The target is the copper chaperone PCu(A)C from Phyllobacteriaceae.

Target sequence: MKFVPLRLIAAACLALSGLCRPAFASDVECLEGQVFDVAGCVDLDTVMAEDLQLSGAWVRAMQPGQKVAAAYLTILNRGETADRLVGATTLAASRVEMHEMAIENGVMEMRPVEGGIGIGPGDRVEFKPAGLHFMLAGIGETLLAEDEIEMTLDFEKAGTVVVQFPVREPATIKAHRH

Starting minibinder sequence: MILKVRQTLNGRLYEAEADVDNPDSGVVRARLLDAEDGTWYDSDDVVYYVDVDDAIEILEAVIMAADEEQ

The two are predicted to dock like this:
């Protein structure tokens, strides 16, 4: 067993200010928890595919007995050409559907997204609770907080993109106690 | 108050509902609106929700489960 990781010294110095940067004098400074790539500084949980930036991926934890789960992420098209998300797959579920919510006549109506989701130049598309989301159906093993699943997203132009989706509890569970 | 969610799956129109004033009842159920007998499909277990977004997801889940049995 290792008692002391050697990398701790360099990380502590970088947390203070830009003046503590290593001798490598880059034109770009990234904050701790970010890495430099062709798109500049990005968070470690960001996936780049062609001109698309995918971030904030997660799956809502399931309650016992549930057979489906919702999943979310954000897609930013930083390019000059449109793309389209046409579908998704995962080994964690037998199928993945895309749904959106609308309110009609005082009733919340969930509608399947037909024809995929267009992502124009500069567009930001958010999958979020009570909005646009993936629905994972035919889940064999209950998805619990701290699990992680892999989803493959299919784009018309960017192609197939593999993204890791951590499973998280709903934010309000930790606040609700009587 | 009754929270209602509607969804069309495979050409079939479903509605699911839950009593948001009695969340501990564990009754979250769906029905096929076009069915002759109005049969209800209850959730398999007591379903626990903490906010409206969680309840909506659970109602959608019950609809999808009911459609899979068609």
């Amino acid at each position: 067993m290792k008692f002391v990781p050697l990398r701790l010294i360099a990380a502590a110095c970088l947390a203070l200010s830009g003046l503590c940067r290593p001798a490598f004098a880059s034109d770009v400074e990234c904050l701790e928890g970010q890495v430099f790539d062709v798109a500049g500084c990005v968070d470690l949980d960001t996936v780049m595919a062609e001109d698309l930036q995918l971030s904030g991926a997660w799956v809502r934890a399931m309650q016992p007995g549930q057979k489906v789960a919702a999943a979310y992420l954000t897609i930013l098209n930083r390019g000059e050409t449109a793309d389209r998300l046409v579908g998704a797959t995962t080994l964690a579920a037998s199928r993945v559907e895309m749904h959106e919510m609308a309110i009609e006549n005082g009733v919340m109506e969930m509608r399947p997204v037909e024809g995929g989701i267009g992502i124009g130049p500069g567009d930001r598309v958010e999958f979020k609770p009570a909005g646009l989301h993936f629905m994972l159906a035919g889940i064999g093993e209950t998805l619990l907080a701290e699990d992680e699943i892999e989803m493959t997203l299919d784009f018309e132009k960017a192609g197939t993109v593999v993204v890791q989706f951590p499973v998280r509890e709903p934010a309000t569970i930790k606040a609700h106690r009587h | 108050m009754i929270l209602k969610v509607r969804q069309t799956l495979n050409g079939r129109l479903y509605e699911a509902e839950a009593d948001v004033d009695n969340p501990d009842s564990g009754v979250v159920r769906a029905r096929l609106l076009d069915a002759e007998d109005g049969t209800w499909y209850d959730s398999d277990d007591v379903v626990y929700y903490v906010d409206v977004d969680d309840a909506i997801e659970i109602l959608e889940a019950v609809i999808m489960a009911a459609d899979e049995e068609q």

All structures and binding outcomes here are computed predictions, not measurements.

What does changing the binder's K to L at position 4 and E to D at position 68 do to predicted affinity? It lowers it, so the starting design stays. K4 pairs its backbone with the target's M108, and E68 forms a salt bridge with the target's R95. The candidate cannot be placed reliably, but leucine can make the same backbone bond, so the shorter reach of aspartate is a reasonable suspect.

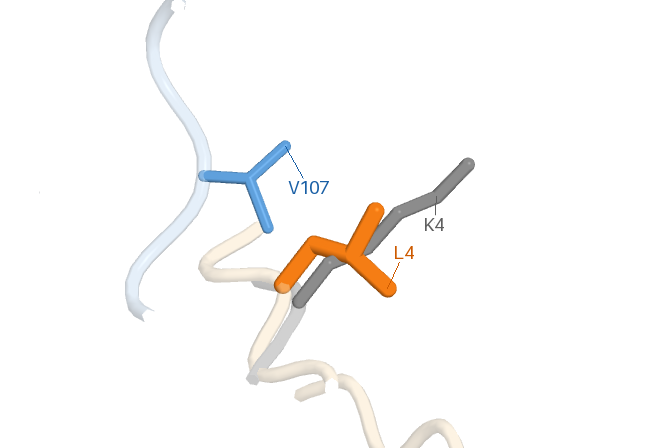
K to L at position 4 near the target's V107, with the old side chain gray, the new one orange and target residues blue. Only one of the repeated predictions is pictured each time, with dashes for its possible hydrogen bonds; the discussion ignores those that don't recur across predictions.

Do Q to A at position 7 and E to L at position 68 weaken or strengthen modelled binding? They weaken it, and both are dropped. The binder's Q7 hydrogen-bonds to the target's H99 and rests against its M110. No dependable pose emerges, but alanine cannot make that hydrogen bond, nor can leucine form a salt bridge with the target's R95.

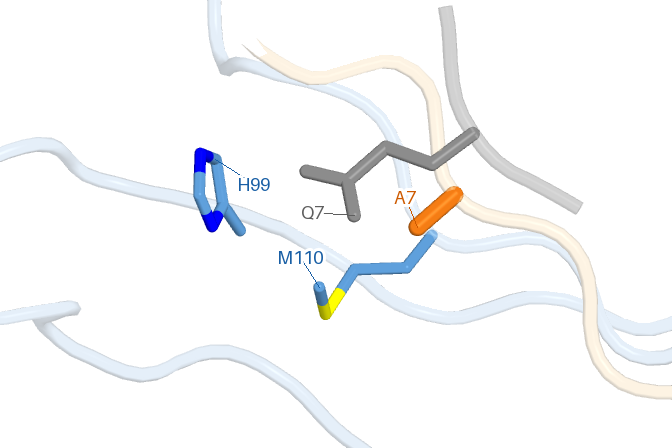
Q to A at position 7, beside the target's H99 and M110.

Suppose we introduce V to A at position 47, D to L at position 51, D to H at position 54 and E to S at position 60: what happens? Predicted binding decreases, and the starting design stands. The binder's V47 has no steady contact, but D51 and D54 both form salt bridges with the target's R60, while binder E60 hydrogen-bonds to target H99 and H133. The new arrangement is uncertain, though removing these acids plausibly loosens both patches.

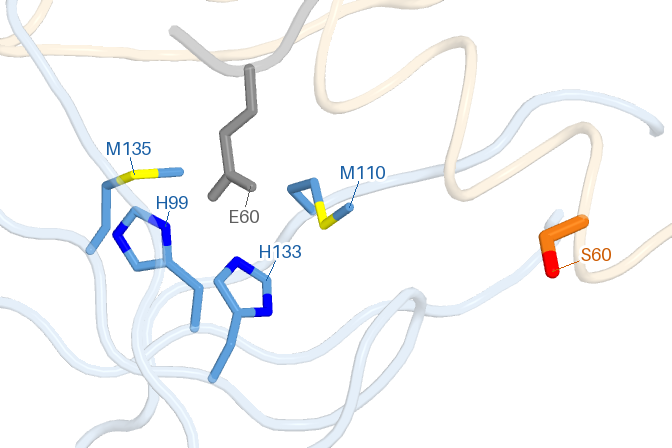
E to S at position 60, laid onto the earlier pose among the target's H99, M110, H133 and M135.

Would you expect Y to D at position 48, I to L at position 58 and A to I at position 61 to push affinity up or down? Up, by a large predicted margin, making this the best design so far. The binder's Y48 only grazed the target's Q63, whereas D48 makes backbone hydrogen bonds with target R60 and Q63. Position 58 trades the target's Q66 for R60, and the larger side chain at 61 reaches target Q66 and M135 as well as V68.

The whole binder shifts, bringing its V5, V50 and D53 against the target's M108, A171 and A130, respectively, while losing contacts that include the K4 backbone bond and E57's salt bridge with target R60. Fuller packing may explain the gain, but no single change can be credited.

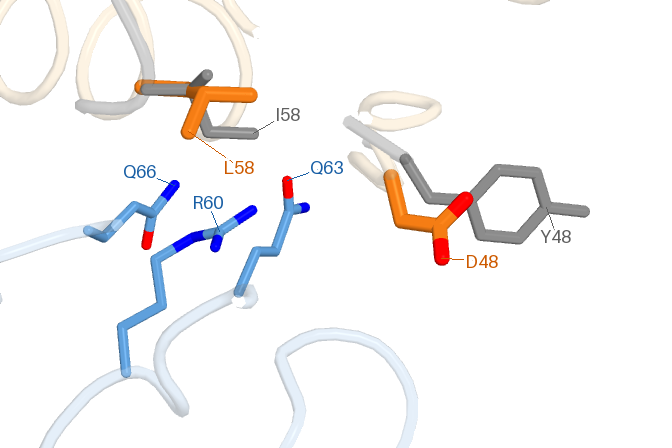
Y to D at position 48 and I to L at position 58 near the target's R60, Q63 and Q66, with the old binder laid onto the new pose.

Is there any binding penalty from I to V at position 56 and E to P at position 57? Yes, a large one is predicted, and neither is kept. The binder's I56 lies against target M108 and A130, and its E57 hydrogen-bonds to target Y72 and H133. The candidate has no trustworthy placement, but proline cannot make those bonds and probably disrupts the helix, while valine offers less packing surface.

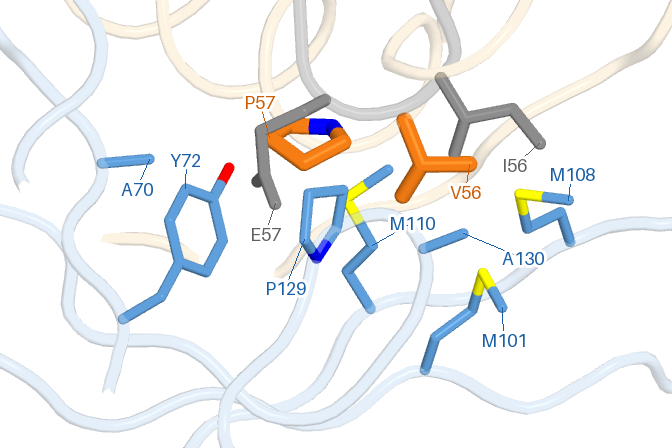
E to P at position 57 and I to V at position 56, near the target's Y72, M108 and A130.

What do D to T at position 51, D to Q at position 53 and E to D at position 60 do to computed affinity? They lower it sharply and are discarded. Beforehand, binder D51 forms a salt bridge with target K174, and binder D53 sits against target P129 and A130. Aspartate at 60 keeps the charge but may fall short of the target's histidines, an inference the uncertain pose cannot confirm.

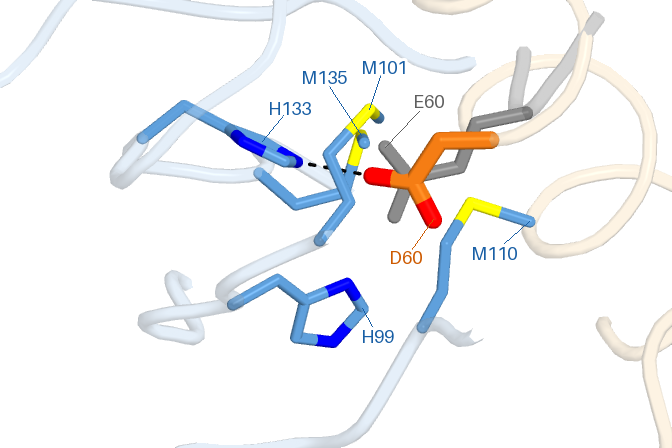
E to D at position 60, facing the target's H99, M110, H133 and M135.

Do K to L at position 4, V to I at position 5 and E to Y at position 60 weaken or strengthen binding? They greatly weaken it in the prediction, so none carries forward. The binder's K4 only brushes the target's M108, and its V5 packs against that same methionine. With no reliable structure to inspect, one guess is that tyrosine is too bulky for the site between the target's H99 and H133.

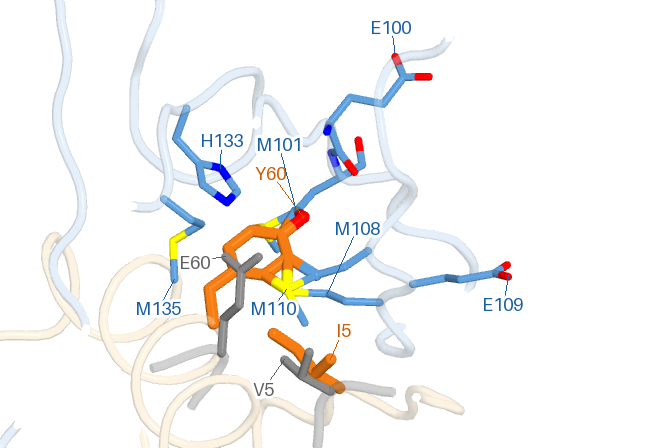
E to Y at position 60 and V to I at position 5, with the target's M108, M110, H133 and M135.

What happens if we introduce V to I at position 5, I to M at position 56, L to V at position 58 and A to E at position 65? Predicted binding increases, and this becomes the best design so far. Positions 5 and 56 keep their partners, while 58 draws back from the target's R60. Where binder A65 had no steady contact, E65 lies along target Q66, K67 and V68 and hydrogen-bonds to the backbone of the latter two. The binder's E68 also regains its salt bridge, although its R6 loses a backbone bond to target M110. The new hold at 65 is a plausible contributor, but it is not tested alone.

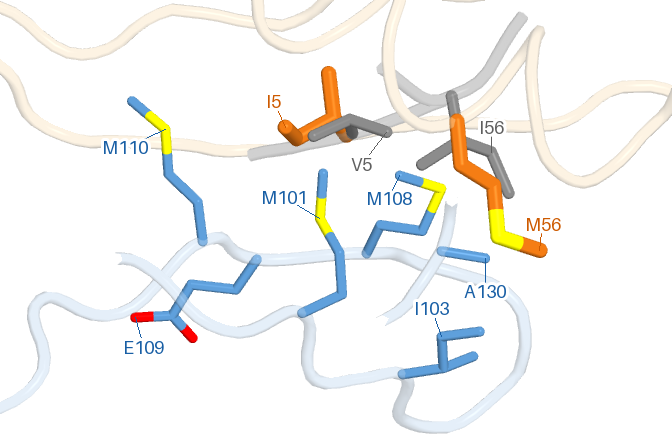
I to M at position 56 and V to I at position 5, near the target's M101, M108, M110 and A130.

Which way do you think R to T at position 6, D to K at position 51 and V to L at position 58 push affinity? Far down, the prediction says, and the candidate is set aside. The binder's R6 pairs its backbone with target M108, while positions 51 and 58 only skim target K174 and R60. The new contacts are unresolved, but lysine at 51 might repel the target's K174, and threonine might alter how the strand sits.

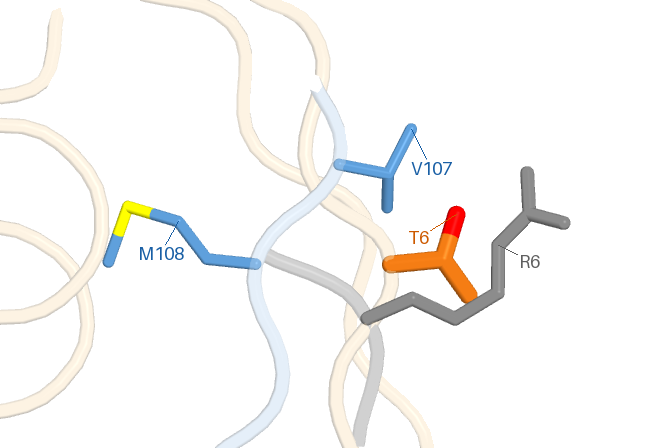
R to T at position 6, laid onto the earlier pose beside the target's V107 and M108.

Any penalty from D to S at position 21 and E to H at position 60? None: they bring a predicted bonus and give the best design so far. Position 21 has no steady contact before or after. The binder's H60 preserves the hydrogen bonds to target H99 and H133 and now packs against H99 too. A compact polar ring may suit this mix of histidines and methionines. Elsewhere, binder R6, Q7 and V50 gain hydrogen bonds to target M110, H99 and K174, respectively.

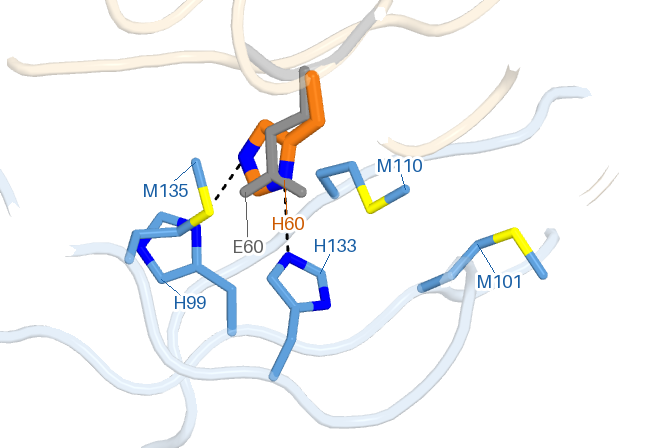
E to H at position 60, among the target's H99, M110, H133 and M135.

What do D to G at position 45, H to S at position 60 and E to K at position 68 do to expected affinity? They lower it greatly, and all are rejected. The placement is doubtful, but each change could do harm. Glycine removes the side chain where binder D45 hydrogen-bonds to target Q66, serine is probably too small to fill histidine's place, and lysine puts a like charge opposite target R95.

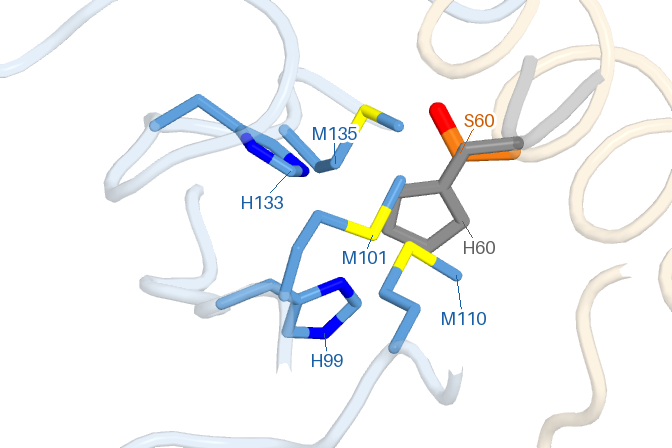
H to S at position 60, with the target's H99, M110, H133 and M135.

Do E to M at position 57 and V to Q at position 58 weaken or strengthen predicted binding? Neither; it stays about level, and the best design so far is unchanged. Methionine gives up glutamate's hydrogen bonds to target Y72 and H133 but still touches P129 and H133. Glutamine adds hydrogen bonds to target Q63 and Q66. These effects may cancel, or each may matter little.

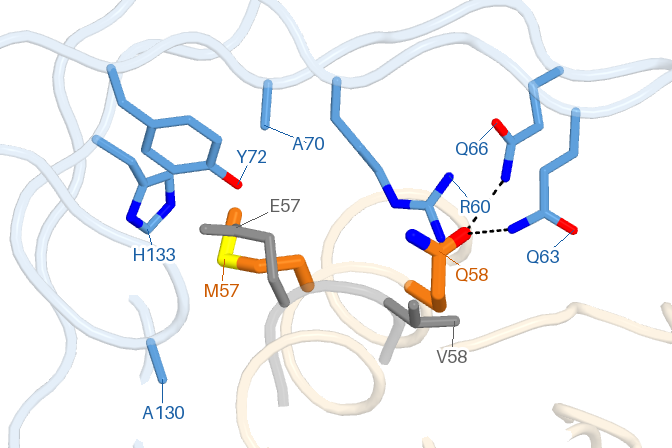
E to M at position 57 and V to Q at position 58, near the target's Q63, Q66, Y72 and H133.

If we introduce R to L at position 6, D to S at position 45 and V to I at position 50, what happens? Modelled binding decreases steeply, so the changes are dropped. The binder's R6 lies against target V107 and E109 and pairs its backbone with M108 and M110, whereas leucine hardly reaches M108. Serine loses the hydrogen bond to target Q66. Binder V50 nestles against target P170, A171 and K174, but isoleucine merely grazes K174. Contacts thin at every changed site, suggesting that the binder seats less well overall.

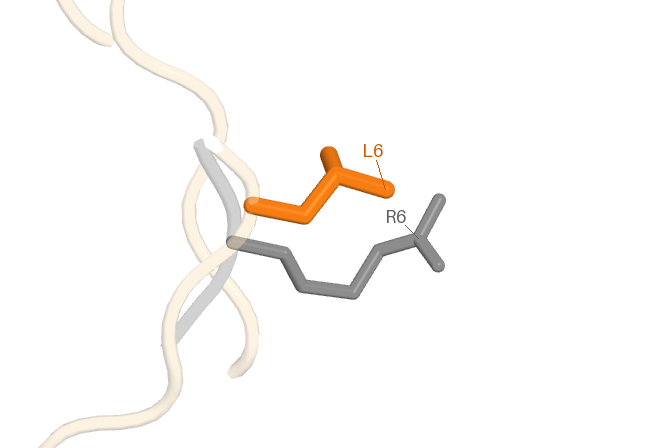
R to L at position 6, with the old binder laid onto the new pose and no target residue close enough to draw.

In your view, do K to R at position 4, M to I at position 56 and E to M at position 57 push affinity up or down? Up, as computed, and this becomes the best design so far. Position 4 still only brushes target M108. Isoleucine at 56 adds target M101 to its contacts with M108 and A130, and binder I5 now reaches target M110. Methionine at 57 again sheds hydrogen bonds while staying against target P129 and H133. Better nonpolar packing may account for the gain, though the changes are not separated.

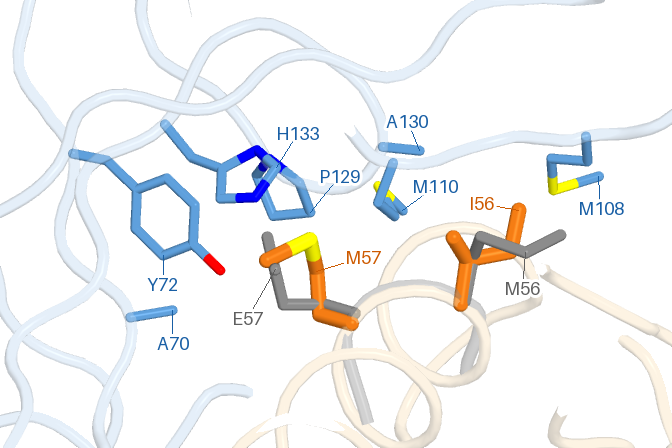
E to M at position 57 and M to I at position 56, beside the target's M108, P129, A130 and H133.

Is there a penalty for D to Y at position 24, D to L at position 45 and M to R at position 57? Yes, a heavy predicted one, and none is retained. Binder D24 makes a backbone hydrogen bond with target K174, and binder D45 scarcely meets target P64. No clear pose is available, but arginine's length and charge may fit poorly against the target's P129 and H133.

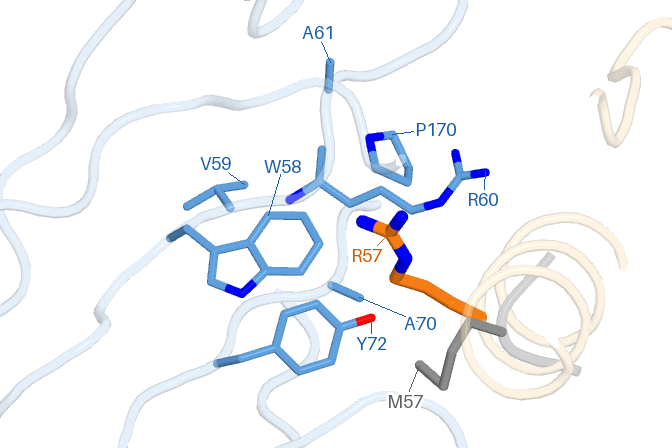
M to R at position 57, laid onto the earlier pose near the target's R60, A70 and Y72.

The best design overall carries R4, I5, S21, D48, M57, V58, H60, I61 and E65, and is predicted to bind far better than the start, with a confidently modelled interface.

Final sequence: MILRIRQTLNGRLYEAEADVSNPDSGVVRARLLDAEDGTWYDSDDVVDYVDVDDAIMVLHIVIMEADEEQ

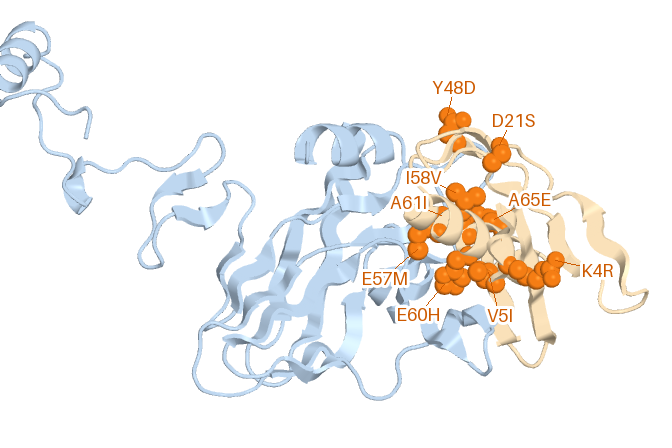
The final complex, with the target pale blue, the binder pale orange and side chains that differ from the start as orange spheres.

Against this target, the predictions favor a binder whose first strand pairs with target M108 and M110, using a nonpolar residue at 5, arginine at 6 and glutamine at 7. Along the binder's helix, they favor histidine at 60 for the target's H99 and H133, with glutamate also workable, and nonpolar side chains at 56, 57 and 64. Acids suit the edges: binder D54 meets target R60, binder E68 meets target R95, and binder E65 holds the backbone of target K67 and V68. The binder's D48 and V50 add backbone hydrogen bonds, with valine fitting against the target's helix around A171.

The predictions argue against serine, aspartate or tyrosine at 60, proline or arginine at 57, and replacing the binder's R6 or E68. Each of those came with other changes, so these cautions rest on recurring patterns and not on isolated tests.